The target is the CUB domain of the zinc metalloproteinase nas-39 from Caenorhabditis elegans, and the binder is a nanobody of 118 residues.

Target sequence: CGGYLKASNGSISSPNFPEMYPNSKTCIWEIEAPDGYHIFLNFTKFNVEGMKTECAYDYVKIGDSEKLCGEYHEALLFTTPRNRVRIEFSSDSSVERDGFFANFIAD

Starting nanobody: QVQLVETGGGLVQAGGSLRLSCATSGFILRFVAMGWYRQAPGKERELVASISSGGSTNYADSVKGRFTISRDNAKNTISLEMNSLKPDDTAVYYCNIVGRRREALLNWGQGTQVTVSS

Modelled complex:
Amino acid sequence: CGGYLKASNGSISSPNFPEMYPNSKTCIWEIEAPDGYHIFLNFTKFNVEGMKTECAYDYVKIGDSEKLCGEYHEALLFTTPRNRVRIEFSSDSSVERDGFFANFIAD
Amino acid sequence: QVQLVETGGGLVQAGGSLRLSCATSGFILRFVAMGWYRQAPGKERELVASISSGGSTNYADSVKGRFTISRDNAKNTISLEMNSLKPDDTAVYYCNIVGRRREALLNWGQGTQVTVSS
Repeated sequence: CGGYLKASNGSISSPNFPEMYPNSKTCIWEIEAPDGYHIFLNFTKFNVEGMKTECAYDYVKIGDSEKLCGEYHEALLFTTPRNRVRIEFSSDSSVERDGFFANFIAD
Repeated sequence: QVQLVETGGGLVQAGGSLRLSCATSGFILRFVAMGWYRQAPGKERELVASISSGGSTNYADSVKGRFTISRDNAKNTISLEMNSLKPDDTAVYYCNIVGRRREALLNWGQGTQVTVSS
């Protein structure tokens, strides 16, 4: 999981998606769009273990954002300030959830 | 479901003021850049003001100094204060998520009509 993605569009997901993600996993994506573009992220599925106020265990972090966890029923959308973004997924030693799936597009 | 609901339009005399409001739902506002677009009859929709997730604003030259965009992430609301209105500002106004190339990224709401009489 993870890796460097130089593309105008694509997707990322938790390991094993659509099945539950494994414990003790760290995935780091670096997405690079062409100069002058920003990245629009659309998480169509998001269920990551934790209390949304703290995310002490499992989380997704997008750039310099706060850690994200829990289950979102709303669309989870992001626009980035630059043409690059680092996305980190981390799972601890216990409790798995369905994970996440996100599309991205340079815009 | 993602929704954008524009309100606050109306008929106003030239030189007057209006405040438009965009209520958002179905997505988390604080993570996205937002903007106000307008479309006059027979013209293409144009971006007139934008505000980044961090609060930085940008304006079309035709409205700079007269319009002010703001966001209230806690209330899921984007606003456009329009002062010194001109007949040329007559249009249907829409909000949307703004891409880097000024393109709107969501389906459009119904918009709110602004009519400026001379």

The site takes in the target's strand residues Phe40, Leu76 to Thr79 and Ile105 to Asp107, along with loop residues Glu66, Leu68, Tyr72, Glu74 and Ala75. Both chains are numbered sequentially, with no antibody scheme, and all edits are in the nanobody. Every structure and effect described here comes from prediction rather than measurement.

The first variant combines Phe27Asp in CDR1 with Leu105Ile in CDR3. The starting nanobody cannot be placed reliably on the target, so neither old residue has known partners. The variant ranks worse. Its placement is also uncertain, leaving no contacts to explain the decline.

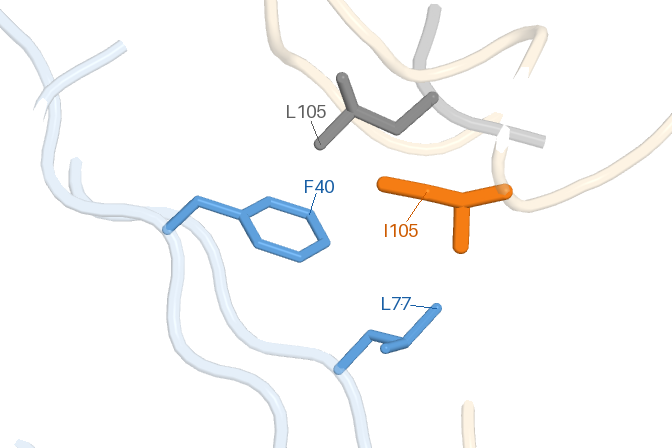
Leu105Ile near target Phe40 and Leu77, with the old binder laid onto the new pose, the old side chain gray, the new one orange and target residues blue. The close-ups each come from a single predicted structure, whose polar contacts are dashed; the text follows the consensus of the predictions, so the two can differ.

Val32Ile and Glu103Ser also alter residues without assignable contacts, enlarging one and removing the other's charge. The pair is predicted to be harmless but brings no gain. The binding mode remains unresolved, and the starting design stays the current lead.

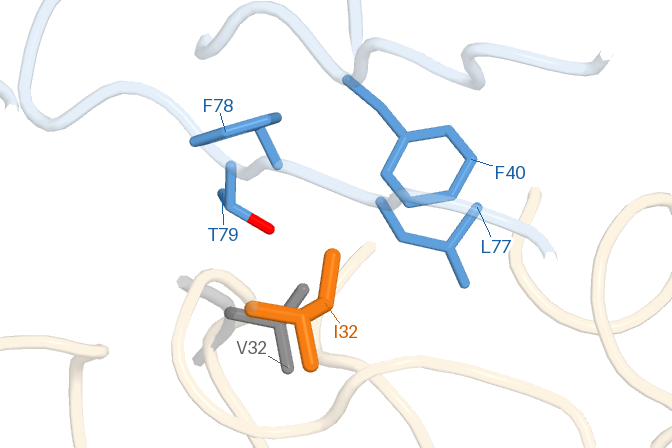
Val32Ile with target Phe40, Leu77, Phe78 and Thr79.

Ile28Thr puts a hydroxyl into CDR1, while Arg100Ile removes a charge from CDR3, again at positions with no known partners. This variant ranks far better and becomes the current lead. A credible complex emerges, in which binder Thr28 lies against target Tyr72, Glu74 and Leu76, pairs its backbone with Ala75, and hydrogen-bonds through its side chain to the backbone of Ala75 and Leu77. Binder Ile100 meets target Phe40 and bonds through its backbone to Asp107. Threonine plausibly satisfies an exposed strand edge while isoleucine covers an aromatic ring, though their contributions cannot be separated.

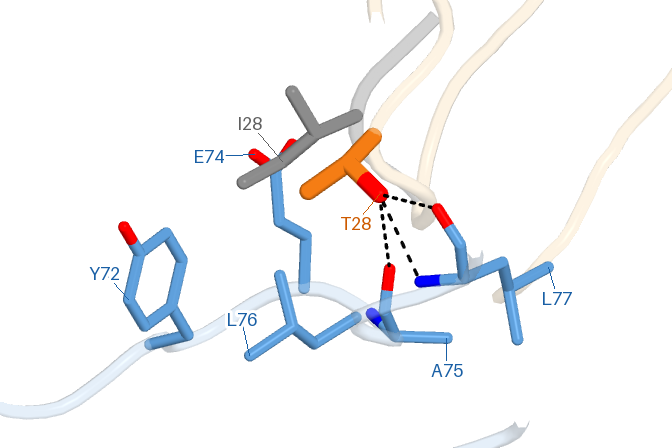
Ile28Thr with target Tyr72, Glu74, Ala75, Leu76 and Leu77.

Gly26Phe and Ala33His enlarge small CDR1 residues whose backbones bond to target Ala75 and Thr79, respectively. Together they are computed to be highly unfavorable. His33 keeps its bond, but Phe26 merely grazes target Glu74, and binder Thr28 loses its contacts with Tyr72 and Glu74 and its side-chain bond to Ala75. The added bulk may push the loop off the strand.

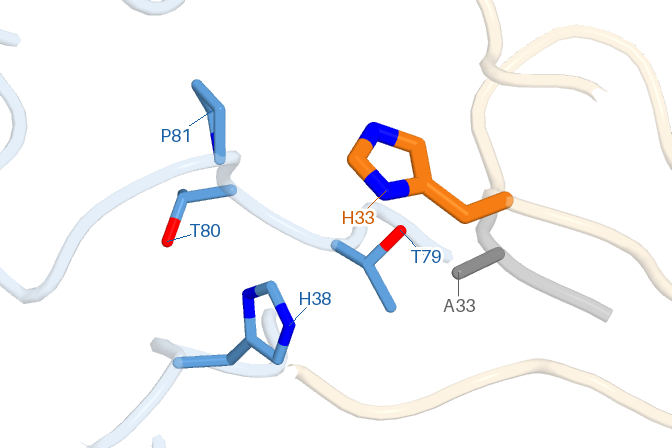
Ala33His with target His38, Thr79, Thr80 and Pro81.

Arg30Asn replaces a residue that only brushes target Glu66 and Tyr72, and Ile100Ala trims the side chain resting on Phe40. The result ranks far worse. Asn30 has no lasting partner, and Ala100 keeps only the backbone bond to Asp107. Binder Phe27 gains a backbone bond to Glu74, but Thr28 loses Tyr72, Glu74 and its bond to Leu77, suggesting that CDR1 shifts as well.

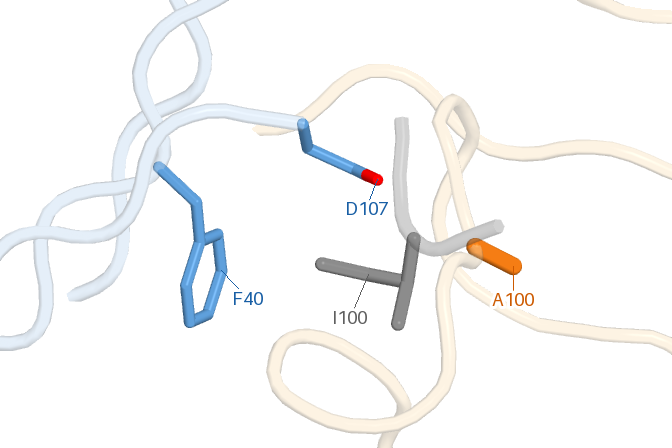
Ile100Ala with target Phe40 and Asp107.

Phe27Leu and Phe31Tyr change the aromatic residues of CDR1. Phe27 covers target Ala75 and Leu77, while Phe31 nestles among Leu68, Leu76 and Phe78 and pairs its backbone with Thr79. The edits are predicted to be very harmful, and the nanobody no longer has a reliable position. Leucine may cover too little surface, or the tyrosine hydroxyl may suit its nonpolar surroundings poorly.

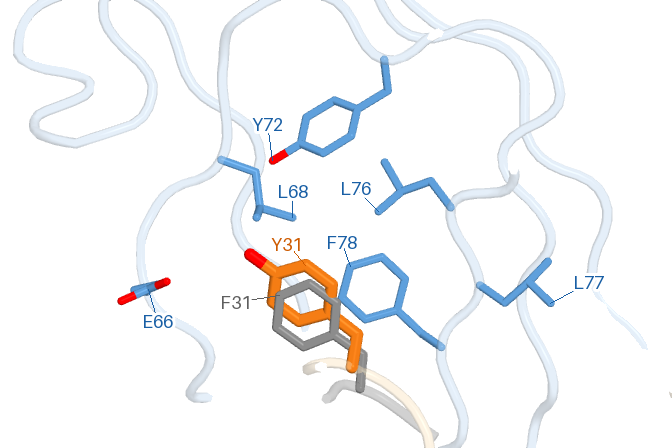
Phe31Tyr with target Glu66, Leu68, Tyr72, Leu76, Leu77 and Phe78.

In Phe31Met with Ile100Leu, the ring beside target Leu68, Leu76 and Phe78 becomes a flexible chain, and the residue on Phe40 changes its branching. This combination ranks far worse, with no dependable complex. Both replacements are hydrophobic, so shape probably matters at one or both positions.

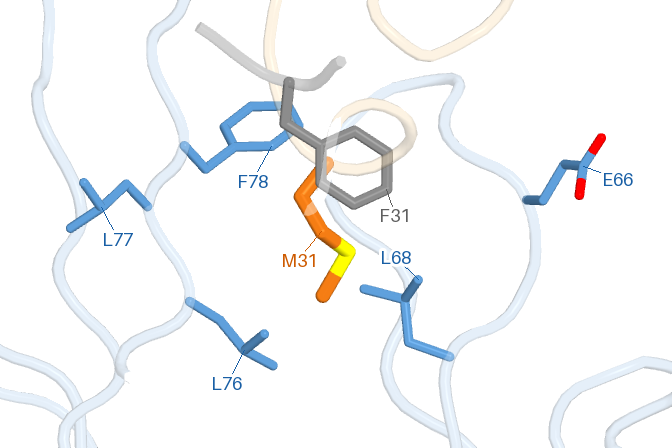
Phe31Met with target Glu66, Leu68, Leu76, Leu77 and Phe78.

Thr28Val exchanges the hydroxyl that bonds to the target's backbone for a methyl, and Arg101Asn removes a salt bridge to target Asp107. The effect is computed to be strongly unfavorable, and the binding mode becomes uncertain. Valine mimics threonine's shape but cannot make its side-chain hydrogen bonds, a likely cost, although the lost charge may also count.

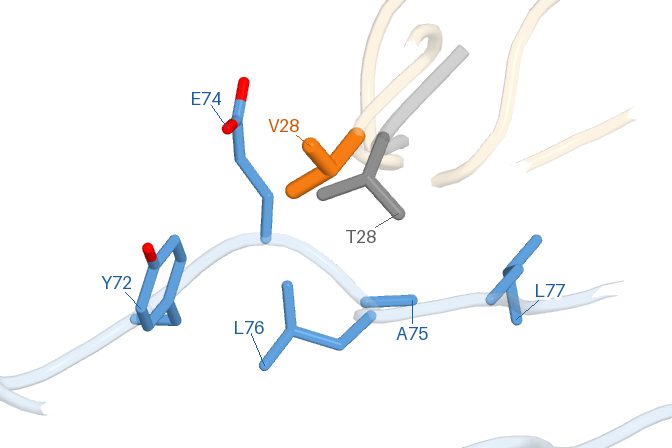
Thr28Val with target Tyr72, Glu74, Ala75, Leu76 and Leu77.

Phe31Asn makes the residue against target Leu68, Leu76 and Phe78 small and polar, while Val32Leu lengthens its neighbor, which touches Leu77, Phe78 and Thr79. The variant ranks far below the current lead and cannot be placed with confidence. Asparagine probably leaves the hydrophobic patch uncovered, and leucine may fit the strand less well than valine.

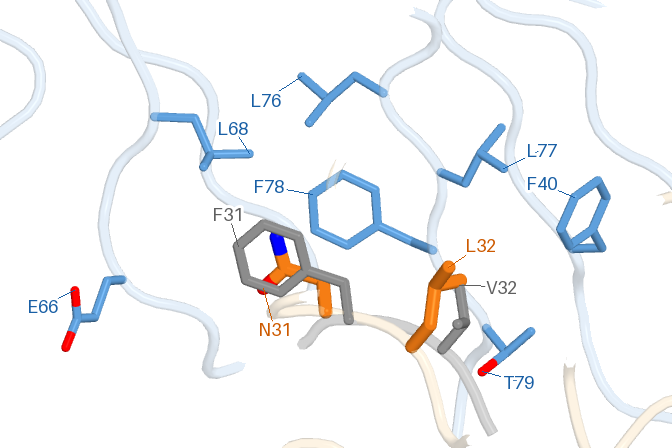
Phe31Asn and Val32Leu with target Phe40, Glu66, Leu68, Leu76, Leu77, Phe78 and Thr79.

Arg102Ile and Glu103Pro replace charged CDR3 residues that have no persistent target contact. The pair is predicted to be helpful and is carried forward in the current lead. Binder Ile102 now sits against target Phe40, Ile105 and Asp107, with a backbone bond to Asp107. Pro103 stays clear of the target but may stiffen the loop. Elsewhere, binder Ala33 takes over from Val32 against Thr79, Thr28 leaves Tyr72, and Ile100 leaves Phe40. The added hydrophobic cover is a plausible source of the gain, though neither edit is tested alone.

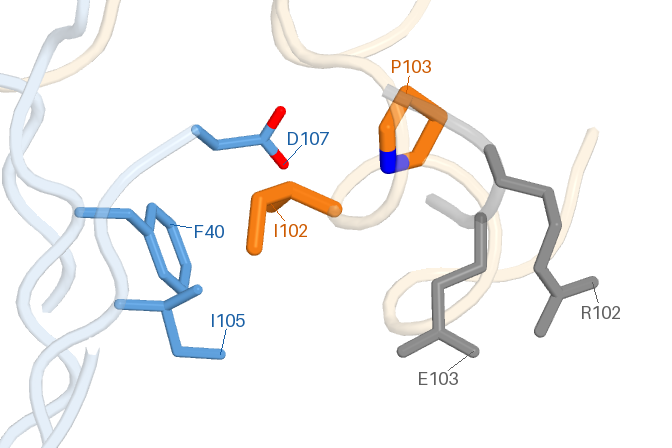
Arg102Ile and Glu103Pro with target Phe40, Ile105 and Asp107, the old binder laid onto the new pose.

Thr28Lys replaces the residue bonded to the backbone of target Ala75 and Leu77, and Ile102Leu reshapes the one on Phe40, Ile105 and Asp107. The variant ranks worse. Leu102 keeps the same partners, whereas Lys28 reaches Tyr72 and forms a salt bridge with Glu74 but gives up threonine's hydrogen bonds. An exposed ion pair seems a poor substitute for them.

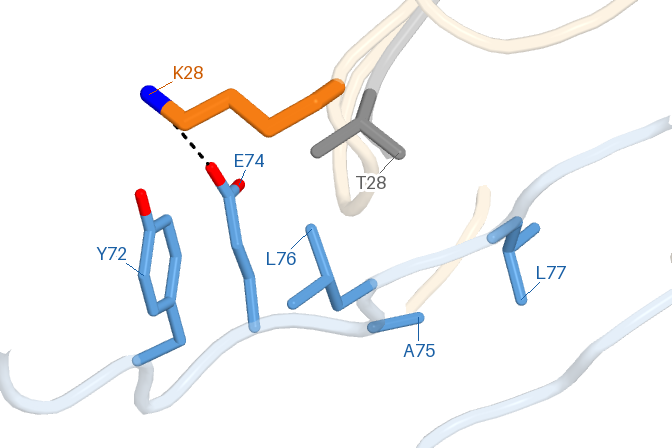
Thr28Lys with target Tyr72, Glu74, Ala75, Leu76 and Leu77.

Phe27Tyr adds a hydroxyl to the ring on target Ala75 and Leu77, while Thr28Ile removes the hydroxyl bonded to their backbone. This is computed to be very unfavorable. Tyr27 retains its partners, and Ile28 keeps the packing and backbone pairing but lacks the side-chain bonds. Binder Ile100 returns to Phe40, yet Ala33 detaches from Thr79, so the grip along the strand appears to loosen.

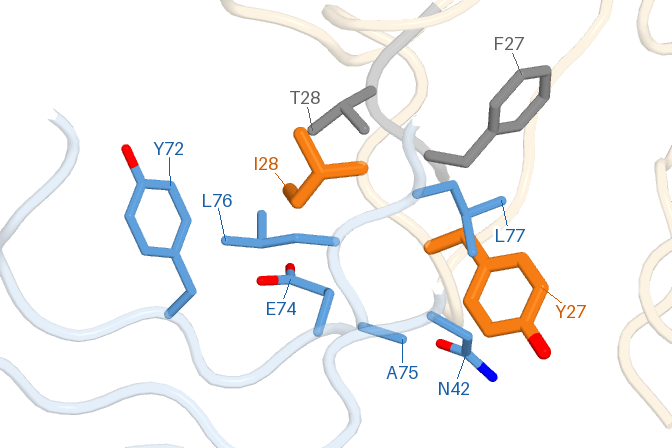
Thr28Ile and Phe27Tyr with target Asn42, Tyr72, Glu74, Ala75, Leu76 and Leu77.

Thr28Ile, removing the same hydroxyl, is next paired with Ile100Lys, at a position that now only bonds through its backbone to target Asp107. The edits are predicted to be harmful. Lys100 preserves that bond without adding a salt bridge, and Ile28 touches only Tyr72. Lost bonding at the strand edge is again a likely cause, but the contacts do not explain why this decline is milder than the previous one.

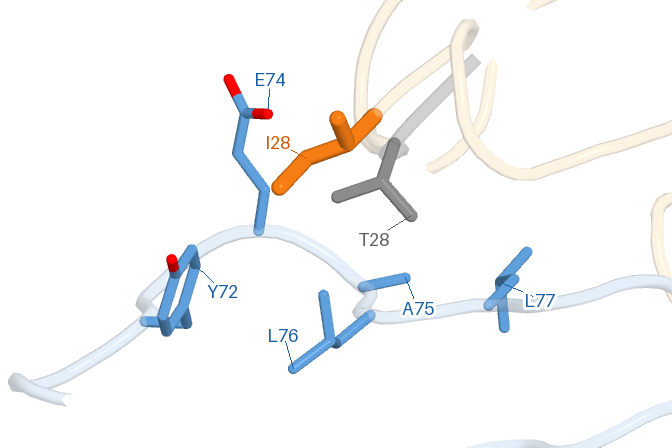
Thr28Ile with target Tyr72, Glu74, Ala75, Leu76 and Leu77.

Gly26Asn adds a side chain where the backbone pairs with target Ala75, and Leu105Phe enlarges a binder residue in faint contact with the target's Ile105. The variant ranks far worse, and its placement is unreliable. Position 26 may need glycine's conformational freedom, or the new ring may crowd CDR3.

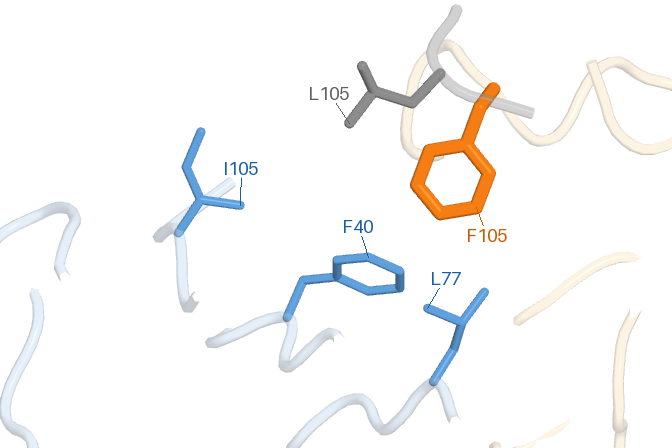
Binder Leu105Phe with target Phe40, Leu77 and Ile105.

Another variant joins Thr28Ile, at the residue bonded to target Ala75 and Leu77, with Arg30Leu, at the one skimming Glu66 and Tyr72. A strongly unfavorable effect is computed. Ile28 touches Tyr72 and Leu76 and keeps its backbone pairing, Leu30 finds no steady partner, and binder Ile102 loses its bond to Asp107. The missing hydroxyl probably contributes, and arginine may matter more than its light contacts suggest.

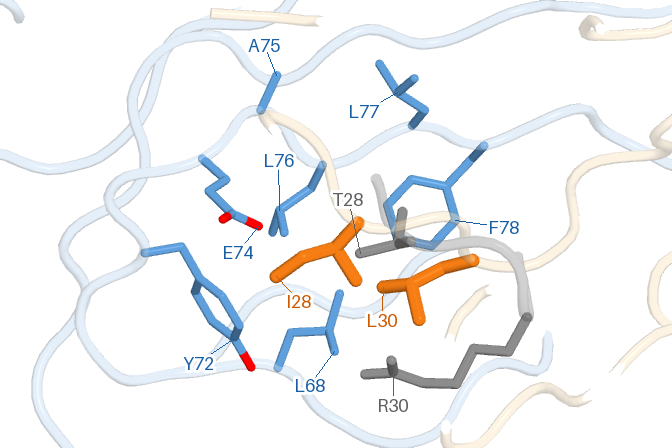
Thr28Ile and Arg30Leu with target Leu68, Tyr72, Glu74, Ala75, Leu76, Leu77 and Phe78.

Phe31Val shrinks the residue among target Leu68, Leu76 and Phe78. It comes with Arg101Tyr, replacing an arginine that now bonds to the backbone of target Ala106 and, through its own backbone, to Asp107. The pair is predicted to be severely harmful, and no trustworthy complex remains. Like the other replacements at position 31, valine probably cannot reproduce the fit of the plain phenyl ring.

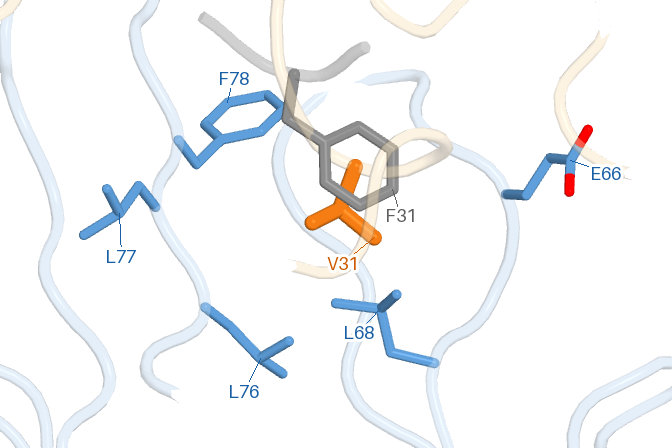
Phe31Val with target Glu66, Leu68, Leu76, Leu77 and Phe78.

Phe27Gly strips away the ring on target Ala75 and Leu77, while Arg101Tyr again removes the side chain bonded to Ala106. This variant ranks far worse. Gly27 makes a backbone bond to Glu74, and Tyr101 lies against Asp107, keeping the backbone bond there. Binder Val2 and Leu105 settle against target Leu77 and Ile105, respectively, but Thr28 loses Glu74, Leu76 and its side-chain bond to Ala75. The ring may therefore help hold its neighbor in place.

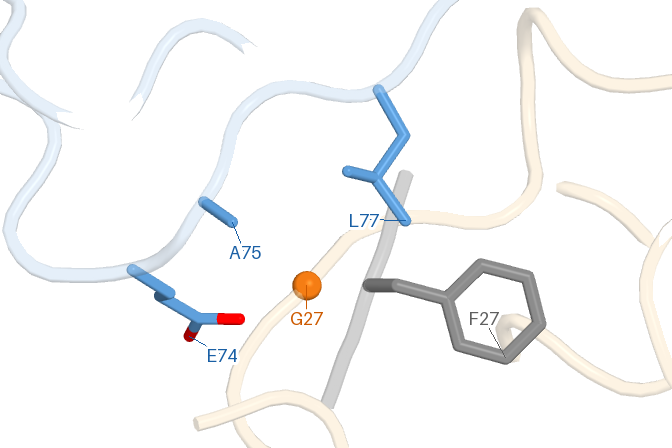
Phe27Gly with target Glu74, Ala75 and Leu77.

Gly26Asn, at the backbone link to target Ala75, is combined with Leu106Phe, at a binder residue that lightly touches Leu77. The combination is computed to be highly unfavorable, leaving the binding mode undefined. Every variant replacing Gly26 fares far worse, which points to a need for glycine, though each carries another enlarging edit.

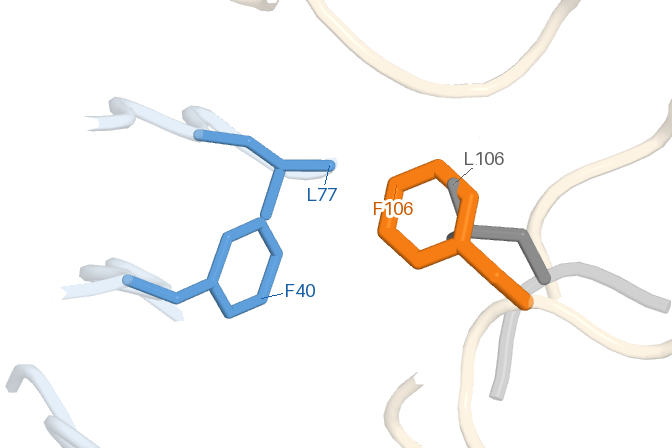
Binder Leu106Phe with target Phe40 and Leu77.

The best design overall carries Ile28Thr, Arg100Ile, Arg102Ile and Glu103Pro. It ranks far better than the start, and its interface is predicted with confidence.

Final nanobody: QVQLVETGGGLVQAGGSLRLSCATSGFTLRFVAMGWYRQAPGKERELVASISSGGSTNYADSVKGRFTISRDNAKNTISLEMNSLKPDDTAVYYCNIVGIRIPALLNWGQGTQVTVSS

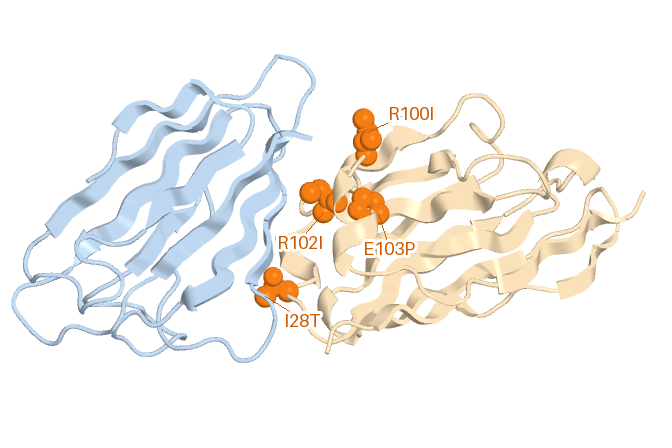
The whole final complex, with the target pale blue, the binder pale orange and side chains that differ from the start as orange spheres.

The predictions favor a binder whose CDR1 runs along the target from Ala75 to Thr79, with backbone hydrogen bonds from binder positions 26, 28, 31 and 33. They favor glycine at 26, a small polar threonine at 28 to bond to the target's backbone, and compact valine and alanine at 32 and 33. Phenylalanine is preferred at 27, over target Ala75 and Leu77, and at 31, against Leu68, Leu76 and Phe78. In CDR3, the favored arrangement places Ile97 and Ile102 on target Phe40, with Ile102 also covering Ile105, directs the backbone of positions 100 to 102 toward Asp107, and keeps Arg101 bonded to Ala106. Isoleucine at 100 and proline at 103 accompany this arrangement.

Because all edits come in pairs, these preferences remain inferences. The predictions argue against losing the hydroxyl at binder position 28, even for a salt bridge, against altering the CDR1 phenylalanines or Arg30, and against adding bulk at 26, 33, 105 or 106.